Biochemist: The target is a GyrI-like domain-containing protein from Actinomycetes, and the binder is a 64-residue minibinder.

Target: MTSIRIIEGTEQPTAGIRERVRMDDLASFFSRAFHDTLEALQEQGVSASGAPFGKYYGTPTETVDVEAGYPIVTHFVPTRNVISGMLPAGRRLEATHVGPYKTIGSTYADAARLMSEANLAPAGLMWESYLSDPTTDPDPQHLLTRICWPVTKTATTSKHEDRR

Starting binder: SELEKEIIKFMLLMGLIGALNEGYLELQRKKKRGELTEEEVEEELKEMKKEMRKEVKEILKEYQ

In silico complex, binder last:
């Protein structure tokens, strides 16, 4: 069990690649996007300032609108298909998943329970930050994935006002 | 509630993404170690993707 918190986050500029990708092509997409983004940053002398991310716009279906890349702190000029972007500021749930990617659903379940208890709902996009490097430590039990999930208040509180 | 259904659907789909990504990494490690040929990796990946597509369709049908 990792800590799960509601925080007020700051914005984070990024460089990355955004595509609508089939769910079953995501692994190859992430591999390509991380490689190509890092190459573009190196060409401009821009350093990644933290762990790579995957950002999801909306709920996946057979395809997903996904952006993958790196956080940055200096200006990046978009080149080829690598774009400038941002991890937005604002109120968000933040959770750290410890262990294999295939068990991440349990951490999402814990996050959903906290949202419900706090009368919060997802705000429409979210991202994951991949804090560990599986090429350096291949043990899946040591993987660290941070989930960042913007939230907004639900309508549950106003439902009490409508009871007459 | 409808909100809980949407969150459960999202949770299940993110779990499938995670499982495929982990499987892909394991296949790449086996290829690097010489335990699988490139053709064997492609075939196993094809089967993993086929199973994932089936599970995605089932989730989308059940949760709209």
């Amino acid at each position: 069990m990792t800590s799960i918190r509601i925080i007020e986050g700051t914005e984070q500029p990024t460089a990355g690649i955004r595509e609508r990708v089939r769910m079953d092509d995501l692994a190859s997409f992430f591999s390509r996007a991380f490689h190509d983004t890092l190459e573009a940053l190196q060409e401009q002398g821009v350093s990644a300032s933290g762990a790579p991310f995957g950002k999801y716009y909306g709920t996946p279906t057979e395809t997903v609108d996904v952006e993958a890349g790196y956080p940055i702190v200096t200006h990046f000029v978009p080149t080829r298909n690598v774009i400038s972007g941002m991890l937005p500021a604002g109120r968000r749930l933040e959770a750290t998943h410890v262990g294999p990617y295939k068990t991440i659903g349990s951490t999402y379940a814990d996050a959903a329970r906290l949202m419900s208890e706090a009368n919060l709902a997802p705000a429409g996009l979210m991202w994951e930050s991949y804090l560990s490097d599986p090429t350096t430590d291949p043990d899946p039990q040591h993987l660290l994935t941070r989930i960042c999930w913007p939230v907004t208040k639900t309508a549950t509180t106003s439902k009490h006002e409508d009871r007459r | 509630s409808e909100l809980e259904k949407e969150i459960i659907k999202f949770m299940l789909l993110m779990g499938l993404i995670g499982a495929l990504n982990e499987g892909y990494l394991e296949l790449q490690r086996k290829k690097k170690r010489g335990e699988l040929t490139e053709e064997e990796v492609e075939e196993e990946l094809k089967e993993m993707k086929k199973e994932m597509r089936k599970e995605v369709k089932e989730i989308l049908k059940e949760y709209q």

What is the site like?

Structural biologist: It combines aromatic target residues, including Tyr56, Tyr108 and Trp149, with loops carrying Met23, Asp24, Asp25 and Pro60. Both binder helices touch it. All structures and binding outcomes here are computed, not measured. Each mutant is built on the best design so far, the reference, and compared with it.

Biochemist: Binder Met14, in the first helix, rests against target Tyr56 and Tyr108. Does Met14Tyr strengthen predicted binding?

Structural biologist: No, it weakens greatly, and no reliable pose emerges. A rigid ring may not fit where flexible methionine does.

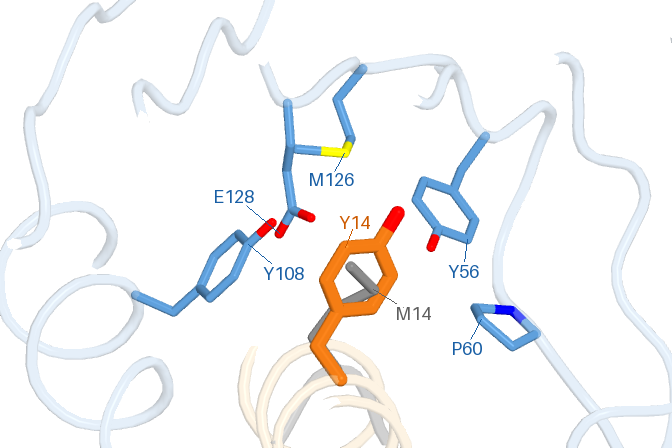
Met14Tyr, overlaid on the earlier pose near target Tyr56 and Tyr108, with the old side chain gray, the new orange and the target blue. Dashes in these pictures mark polar contacts in a single prediction; some don't hold up in repeat predictions, and the text doesn't count them.

Biochemist: Binder Leu25 only grazes target Tyr101 and Pro134. Is Leu25Tyr predicted to be weaker or stronger?

Structural biologist: Stronger, and it becomes the reference. Tyrosine settles against both and target Thr135, while binder Arg29 gains a hydrogen bond to the Pro134 backbone. The longer side chain probably spans a gap.

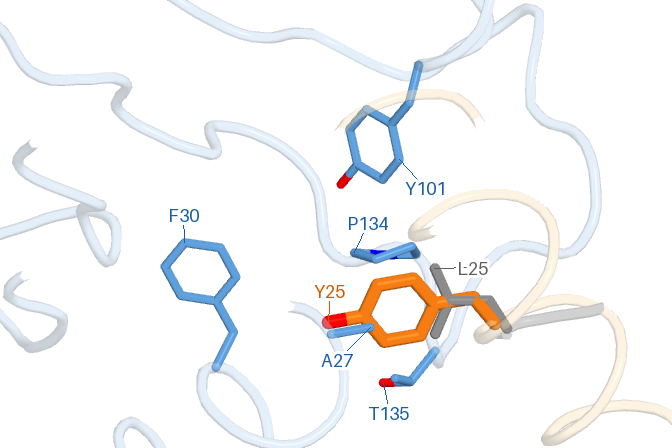
Leu25Tyr beside target Tyr101, Pro134 and Thr135.

Biochemist: Binder Leu3 contacts target Ala121, and binder Glu6 skims target Thr59. Does Leu3Asn+Glu6Thr give the target a stronger modelled partner?

Structural biologist: No, a weaker one. Both keep similar contacts, but binder Tyr25 loses target Pro134 and Thr135. Polar asparagine may suit alanine poorly, though the two effects cannot be separated.

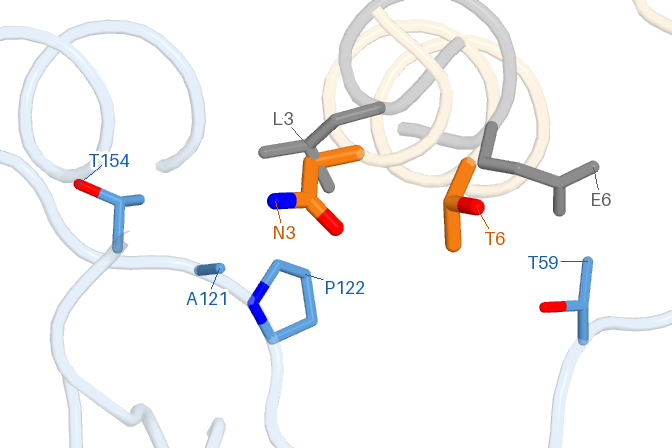
Leu3Asn+Glu6Thr with target Thr59 and Ala121.

Biochemist: In the second helix, binder Lys49 lies against target Asp24 and forms a salt bridge with Asp25. Which way does Lys49Glu shift predicted affinity?

Structural biologist: Sharply downward, with no dependable pose. The acidic loop presumably repels a negative charge.

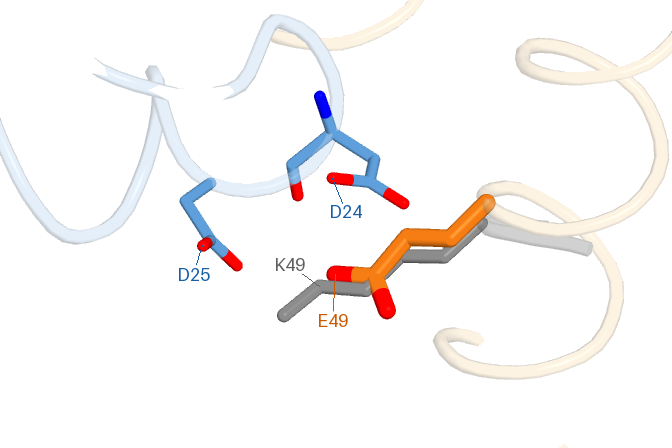
Lys49Glu near target Asp24 and Asp25.

Biochemist: At that same lysine, is Lys49Pro a predicted gain-of-affinity substitution?

Structural biologist: No, it greatly reduces affinity, and the placement is uncertain. Proline cannot form the salt bridge and may also distort the helix.

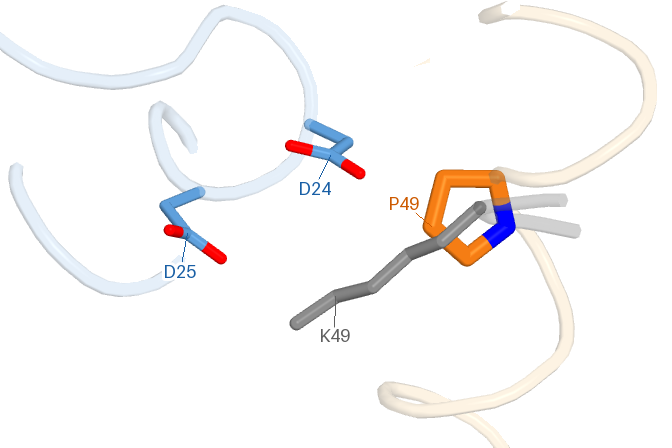
Lys49Pro near target Asp24 and Asp25.

Biochemist: Binder Leu13 touches target Met23 and Pro60, and binder Leu60 touches target Thr61. What would you expect from Leu13Ile+Leu60Tyr?

Structural biologist: Expect much weaker binding. Those contacts persist, and the tyrosine adds a hydrogen bond to the target's Pro60 backbone, but binder Lys9, Ile17 and Tyr25 lose contacts. Branching or bulk may shift the helices; either substitution could be responsible.

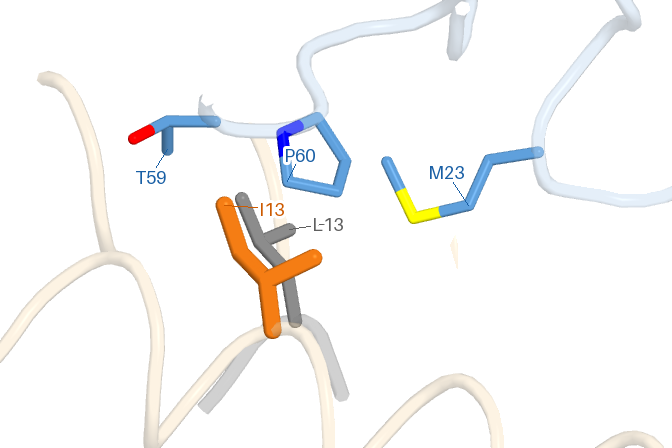
Leu13Ile with target Met23, Thr59 and Pro60.

Biochemist: Binder Tyr25 sits against target Tyr101, Pro134 and Thr135. Does Tyr25Phe bring stronger predicted binding?

Structural biologist: No, binding weakens. Phenylalanine leaves that patch and merely brushes target Ser31, and binder Arg29 loses its hydrogen bond. The hydroxyl seems to help seat the ring.

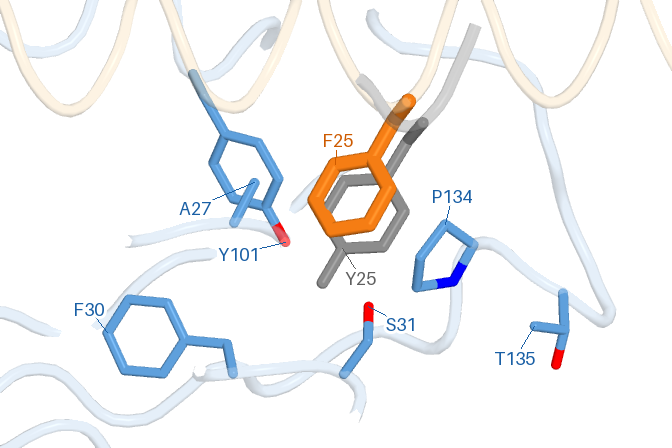
Tyr25Phe among target Ser31, Tyr101, Pro134 and Thr135.

Biochemist: Binder Lys49 pairs with target Asp25, while binder Arg53 pairs with target Asp24, close to the target's positive Arg22. Weaker or stronger in the model: Lys49Tyr+Arg53Lys?

Structural biologist: Weaker. The tyrosine contacts Asp24 and hydrogen-bonds to its backbone, which may preserve the pose. But both salt bridges vanish while the like charge near Arg22 remains, a plausible combined cost.

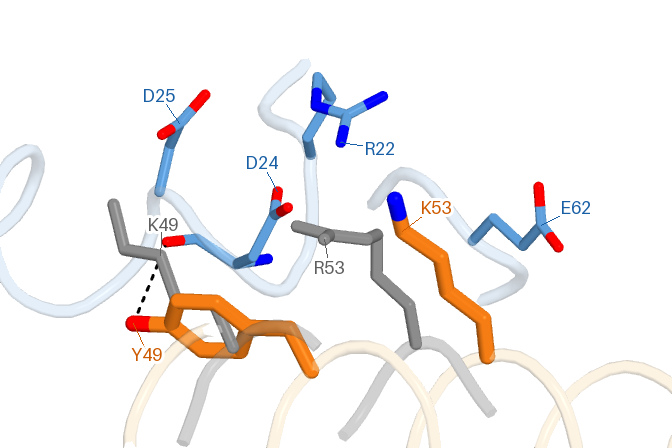
Lys49Tyr+Arg53Lys with target Arg22, Asp24 and Asp25.

Biochemist: Back to binder Met14, against target Tyr56 and Tyr108. Does Met14Lys make a stronger predicted partner?

Structural biologist: No, a weaker one, although lysine keeps Tyr108, hydrogen-bonds to Tyr56 and forms a salt bridge with target Glu128. Stripping water from a charge in this aromatic pocket may cost more than those bonds repay.

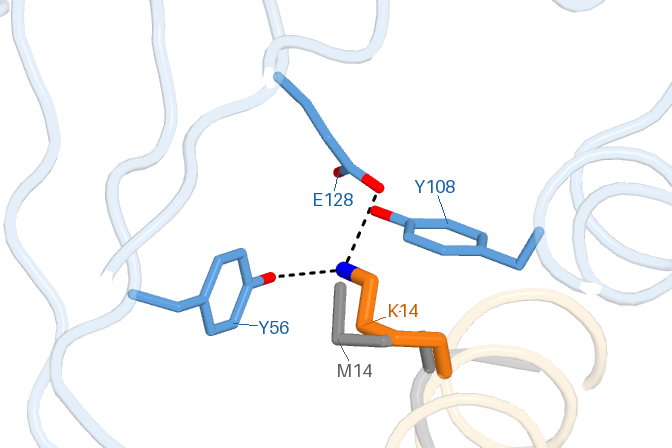
Met14Lys with target Tyr56, Tyr108 and Glu128.

Biochemist: Binder Leu20 leans on target Asp24. Predict how Leu20Phe shifts affinity.

Structural biologist: Upward; affinity likely rises, and this becomes the reference. The partner is still Asp24, and binder Asn21 and Arg29 lose hydrogen bonds, so the contacts do not explain the gain. A flat ring may cover the loop better.

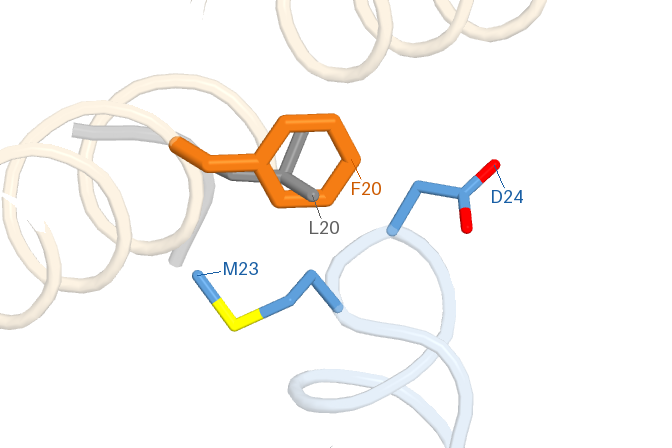
Leu20Phe beside target Met23 and Asp24.

Biochemist: Binder Met14 meets target Tyr56 and Tyr108, and binder Ala19 meets target Lys102. Is Met14Leu+Ala19His a predicted gain?

Structural biologist: No, it reduces affinity substantially. The contacts remain, and leucine adds target Met126, so they offer no explanation. Branched leucine might fit badly, or histidine might crowd Lys102.

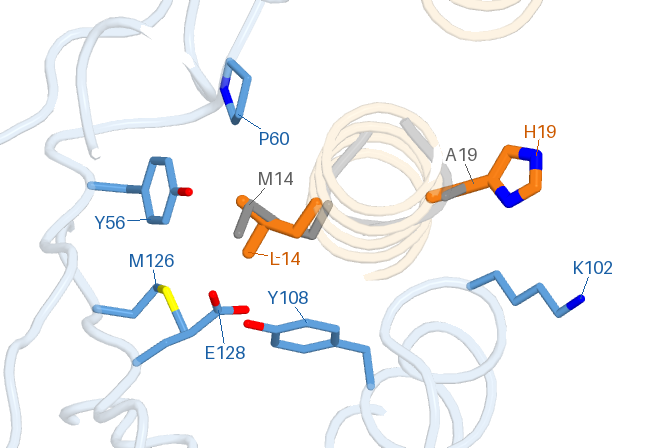
Met14Leu+Ala19His with target Tyr56, Lys102, Tyr108 and Met126.

Biochemist: Binder Phe20 covers target Asp24. What would you expect from Phe20Ile?

Structural biologist: Expect weaker binding. Isoleucine hardly reaches target Met23 or Asp24, suggesting that hydrophobicity alone is insufficient.

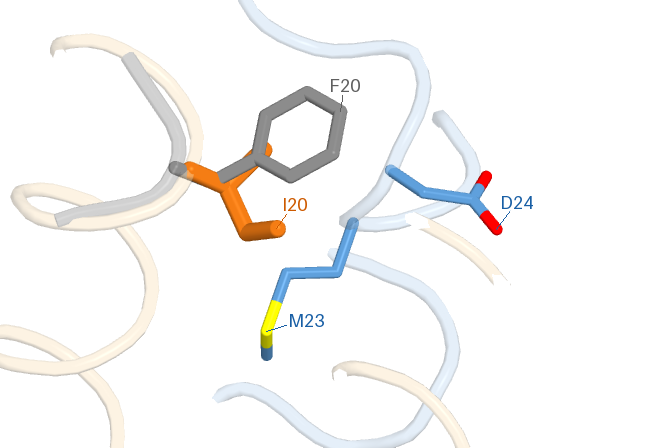
Phe20Ile beside target Met23 and Asp24.

Biochemist: At the same contact, does Phe20His bring stronger predicted binding?

Structural biologist: No, it roughly matches the reference, which keeps Phe20. Histidine touches target Met23 and Asp24 as lightly as isoleucine does, so contact alone cannot explain the difference. Ring shape may matter.

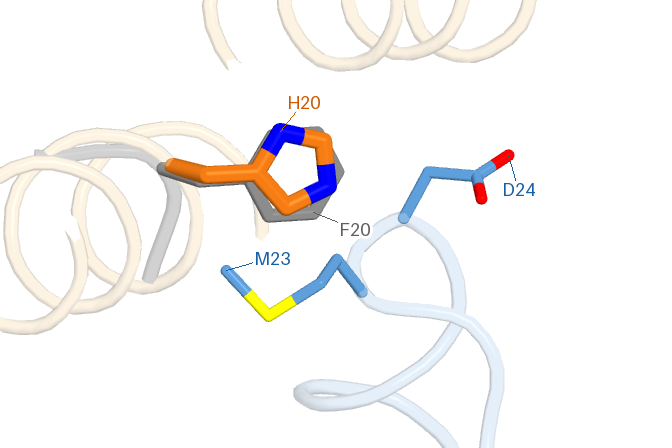
Phe20His beside target Met23 and Asp24.

Biochemist: Binder Lys49 still engages target Asp24 and Asp25. Is Lys49Asn predicted to be weaker or stronger?

Structural biologist: Far weaker, without a trustworthy pose. Short, neutral asparagine probably supplies neither lysine's charge nor the reach that lysine and tyrosine share.

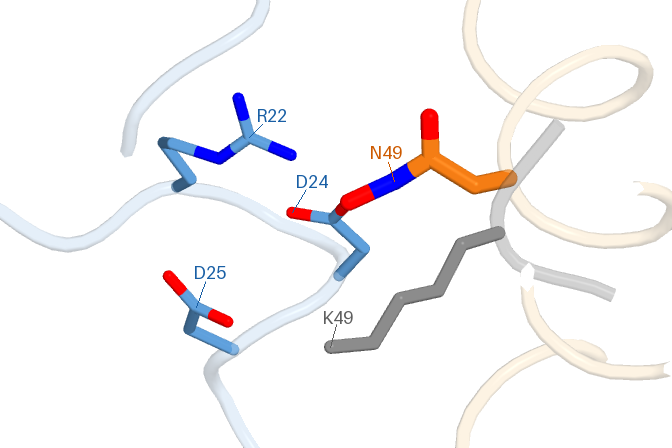
Lys49Asn near target Arg22, Asp24 and Asp25.

Biochemist: Binder Tyr24 rests on target Ala27, and binder Leu60 on target Thr61. Does Tyr24Glu+Leu60Met give a stronger modelled partner?

Structural biologist: No, a much weaker one. Methionine keeps Thr61, but glutamate scarcely meets Ala27, and binder Lys49 loses its salt bridge. Acid near the acidic loop is a suspect, though neither substitution is isolated.

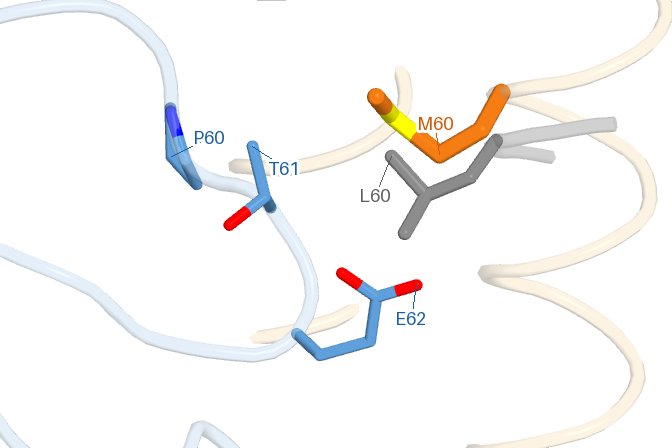
Leu60Met with target Pro60, Thr61 and Glu62.

Biochemist: With binder Phe20 against target Asp24, which way does Phe20Glu move predicted affinity?

Structural biologist: Steeply downward, and no convincing pose forms. The ring is gone, and the two carboxylates would likely repel.

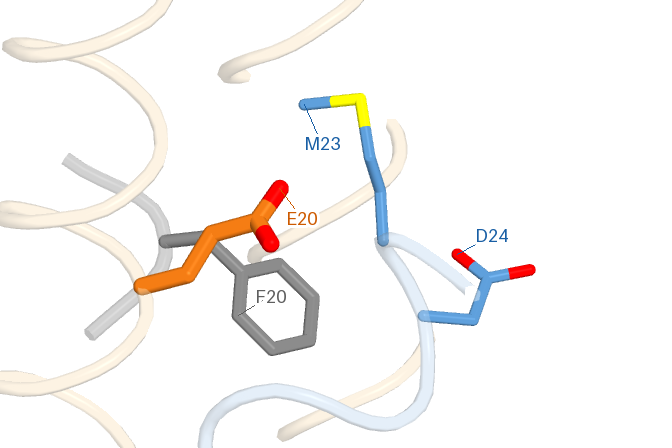
Phe20Glu near target Met23 and Asp24.

Biochemist: Binder Met11 contacts target Tyr108 and Ala109, and binder Met52 contacts target Met23 and Asp24. Is Met11Val+Met52His a predicted gain?

Structural biologist: Yes, affinity improves, making this the reference. The partners are unchanged, leaving the cause open. Compact valine may fit the target helix more snugly, or histidine may suit the acidic loop.

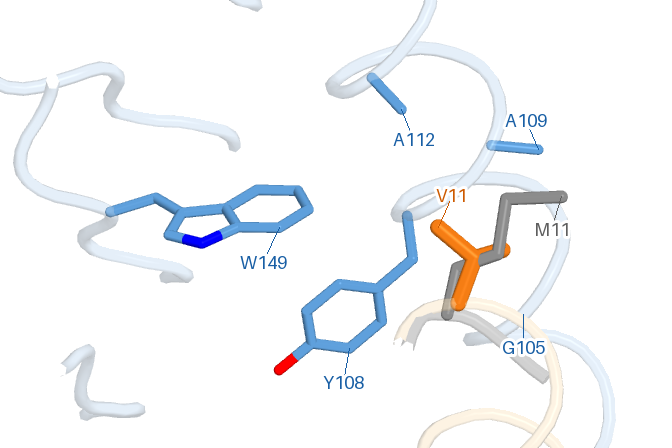
Met11Val with target Gly105, Tyr108 and Ala109.

Biochemist: Binder Ile59, in the second helix, has no consistent target contact. What would you expect from Ile59Val?

Structural biologist: Expect roughly unchanged binding, so Ile59 stays. Valine also remains clear of the target, which probably explains the indifference.

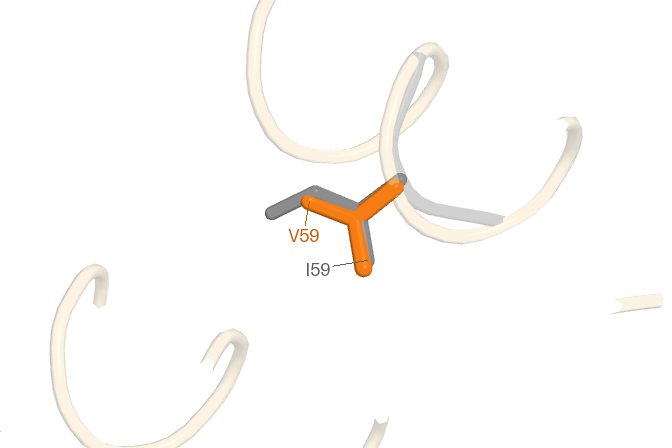
Ile59Val, with no target residue near enough to draw.

Biochemist: Which design comes out best overall?

Structural biologist: The one carrying Met11Val+Leu20Phe+Leu25Tyr+Met52His. It is predicted to bind far better than the start, with a confidently modelled interface.

Final binder: SELEKEIIKFVLLMGLIGAFNEGYYELQRKKKRGELTEEEVEEELKEMKKEHRKEVKEILKEYQ

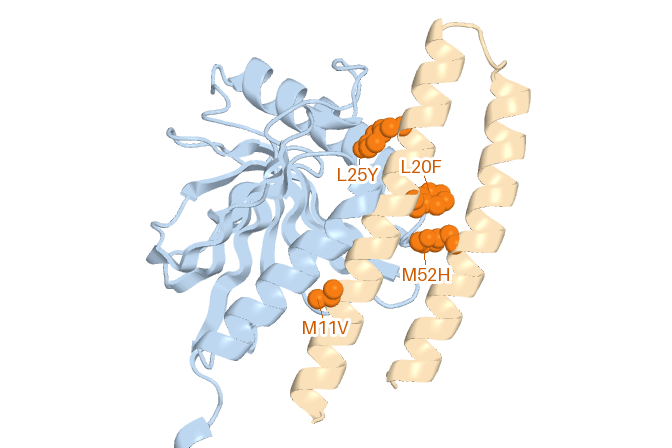
The final complex, with the target pale blue, the binder pale orange and the changed side chains as orange spheres.

Biochemist: What does this target want from a binder?

Structural biologist: The predictions favor a hydrophobic first-helix face, with binder Phe10, Val11, Leu13, Met14 and Ile17 covering the surface around target Met23, Pro60, Tyr56 and Tyr108. Phe10 contacts it broadly, though it is never varied. Position 14 does best with methionine, and position 25 with a tyrosine reaching target Tyr101 and Pro134.

At the target's acidic loop, they favor a ring at binder position 20, phenylalanine or histidine, and positive Lys49 and Arg53 for the salt bridges. Val11 and His52 are supported only as a pair, and Arg53 is never changed alone.

They disfavor acids at binder positions 20 and 49, proline or asparagine at 49, tyrosine or lysine at 14, and removing the Tyr25 hydroxyl. An added hydrogen bond or salt bridge does not by itself ensure better predicted binding.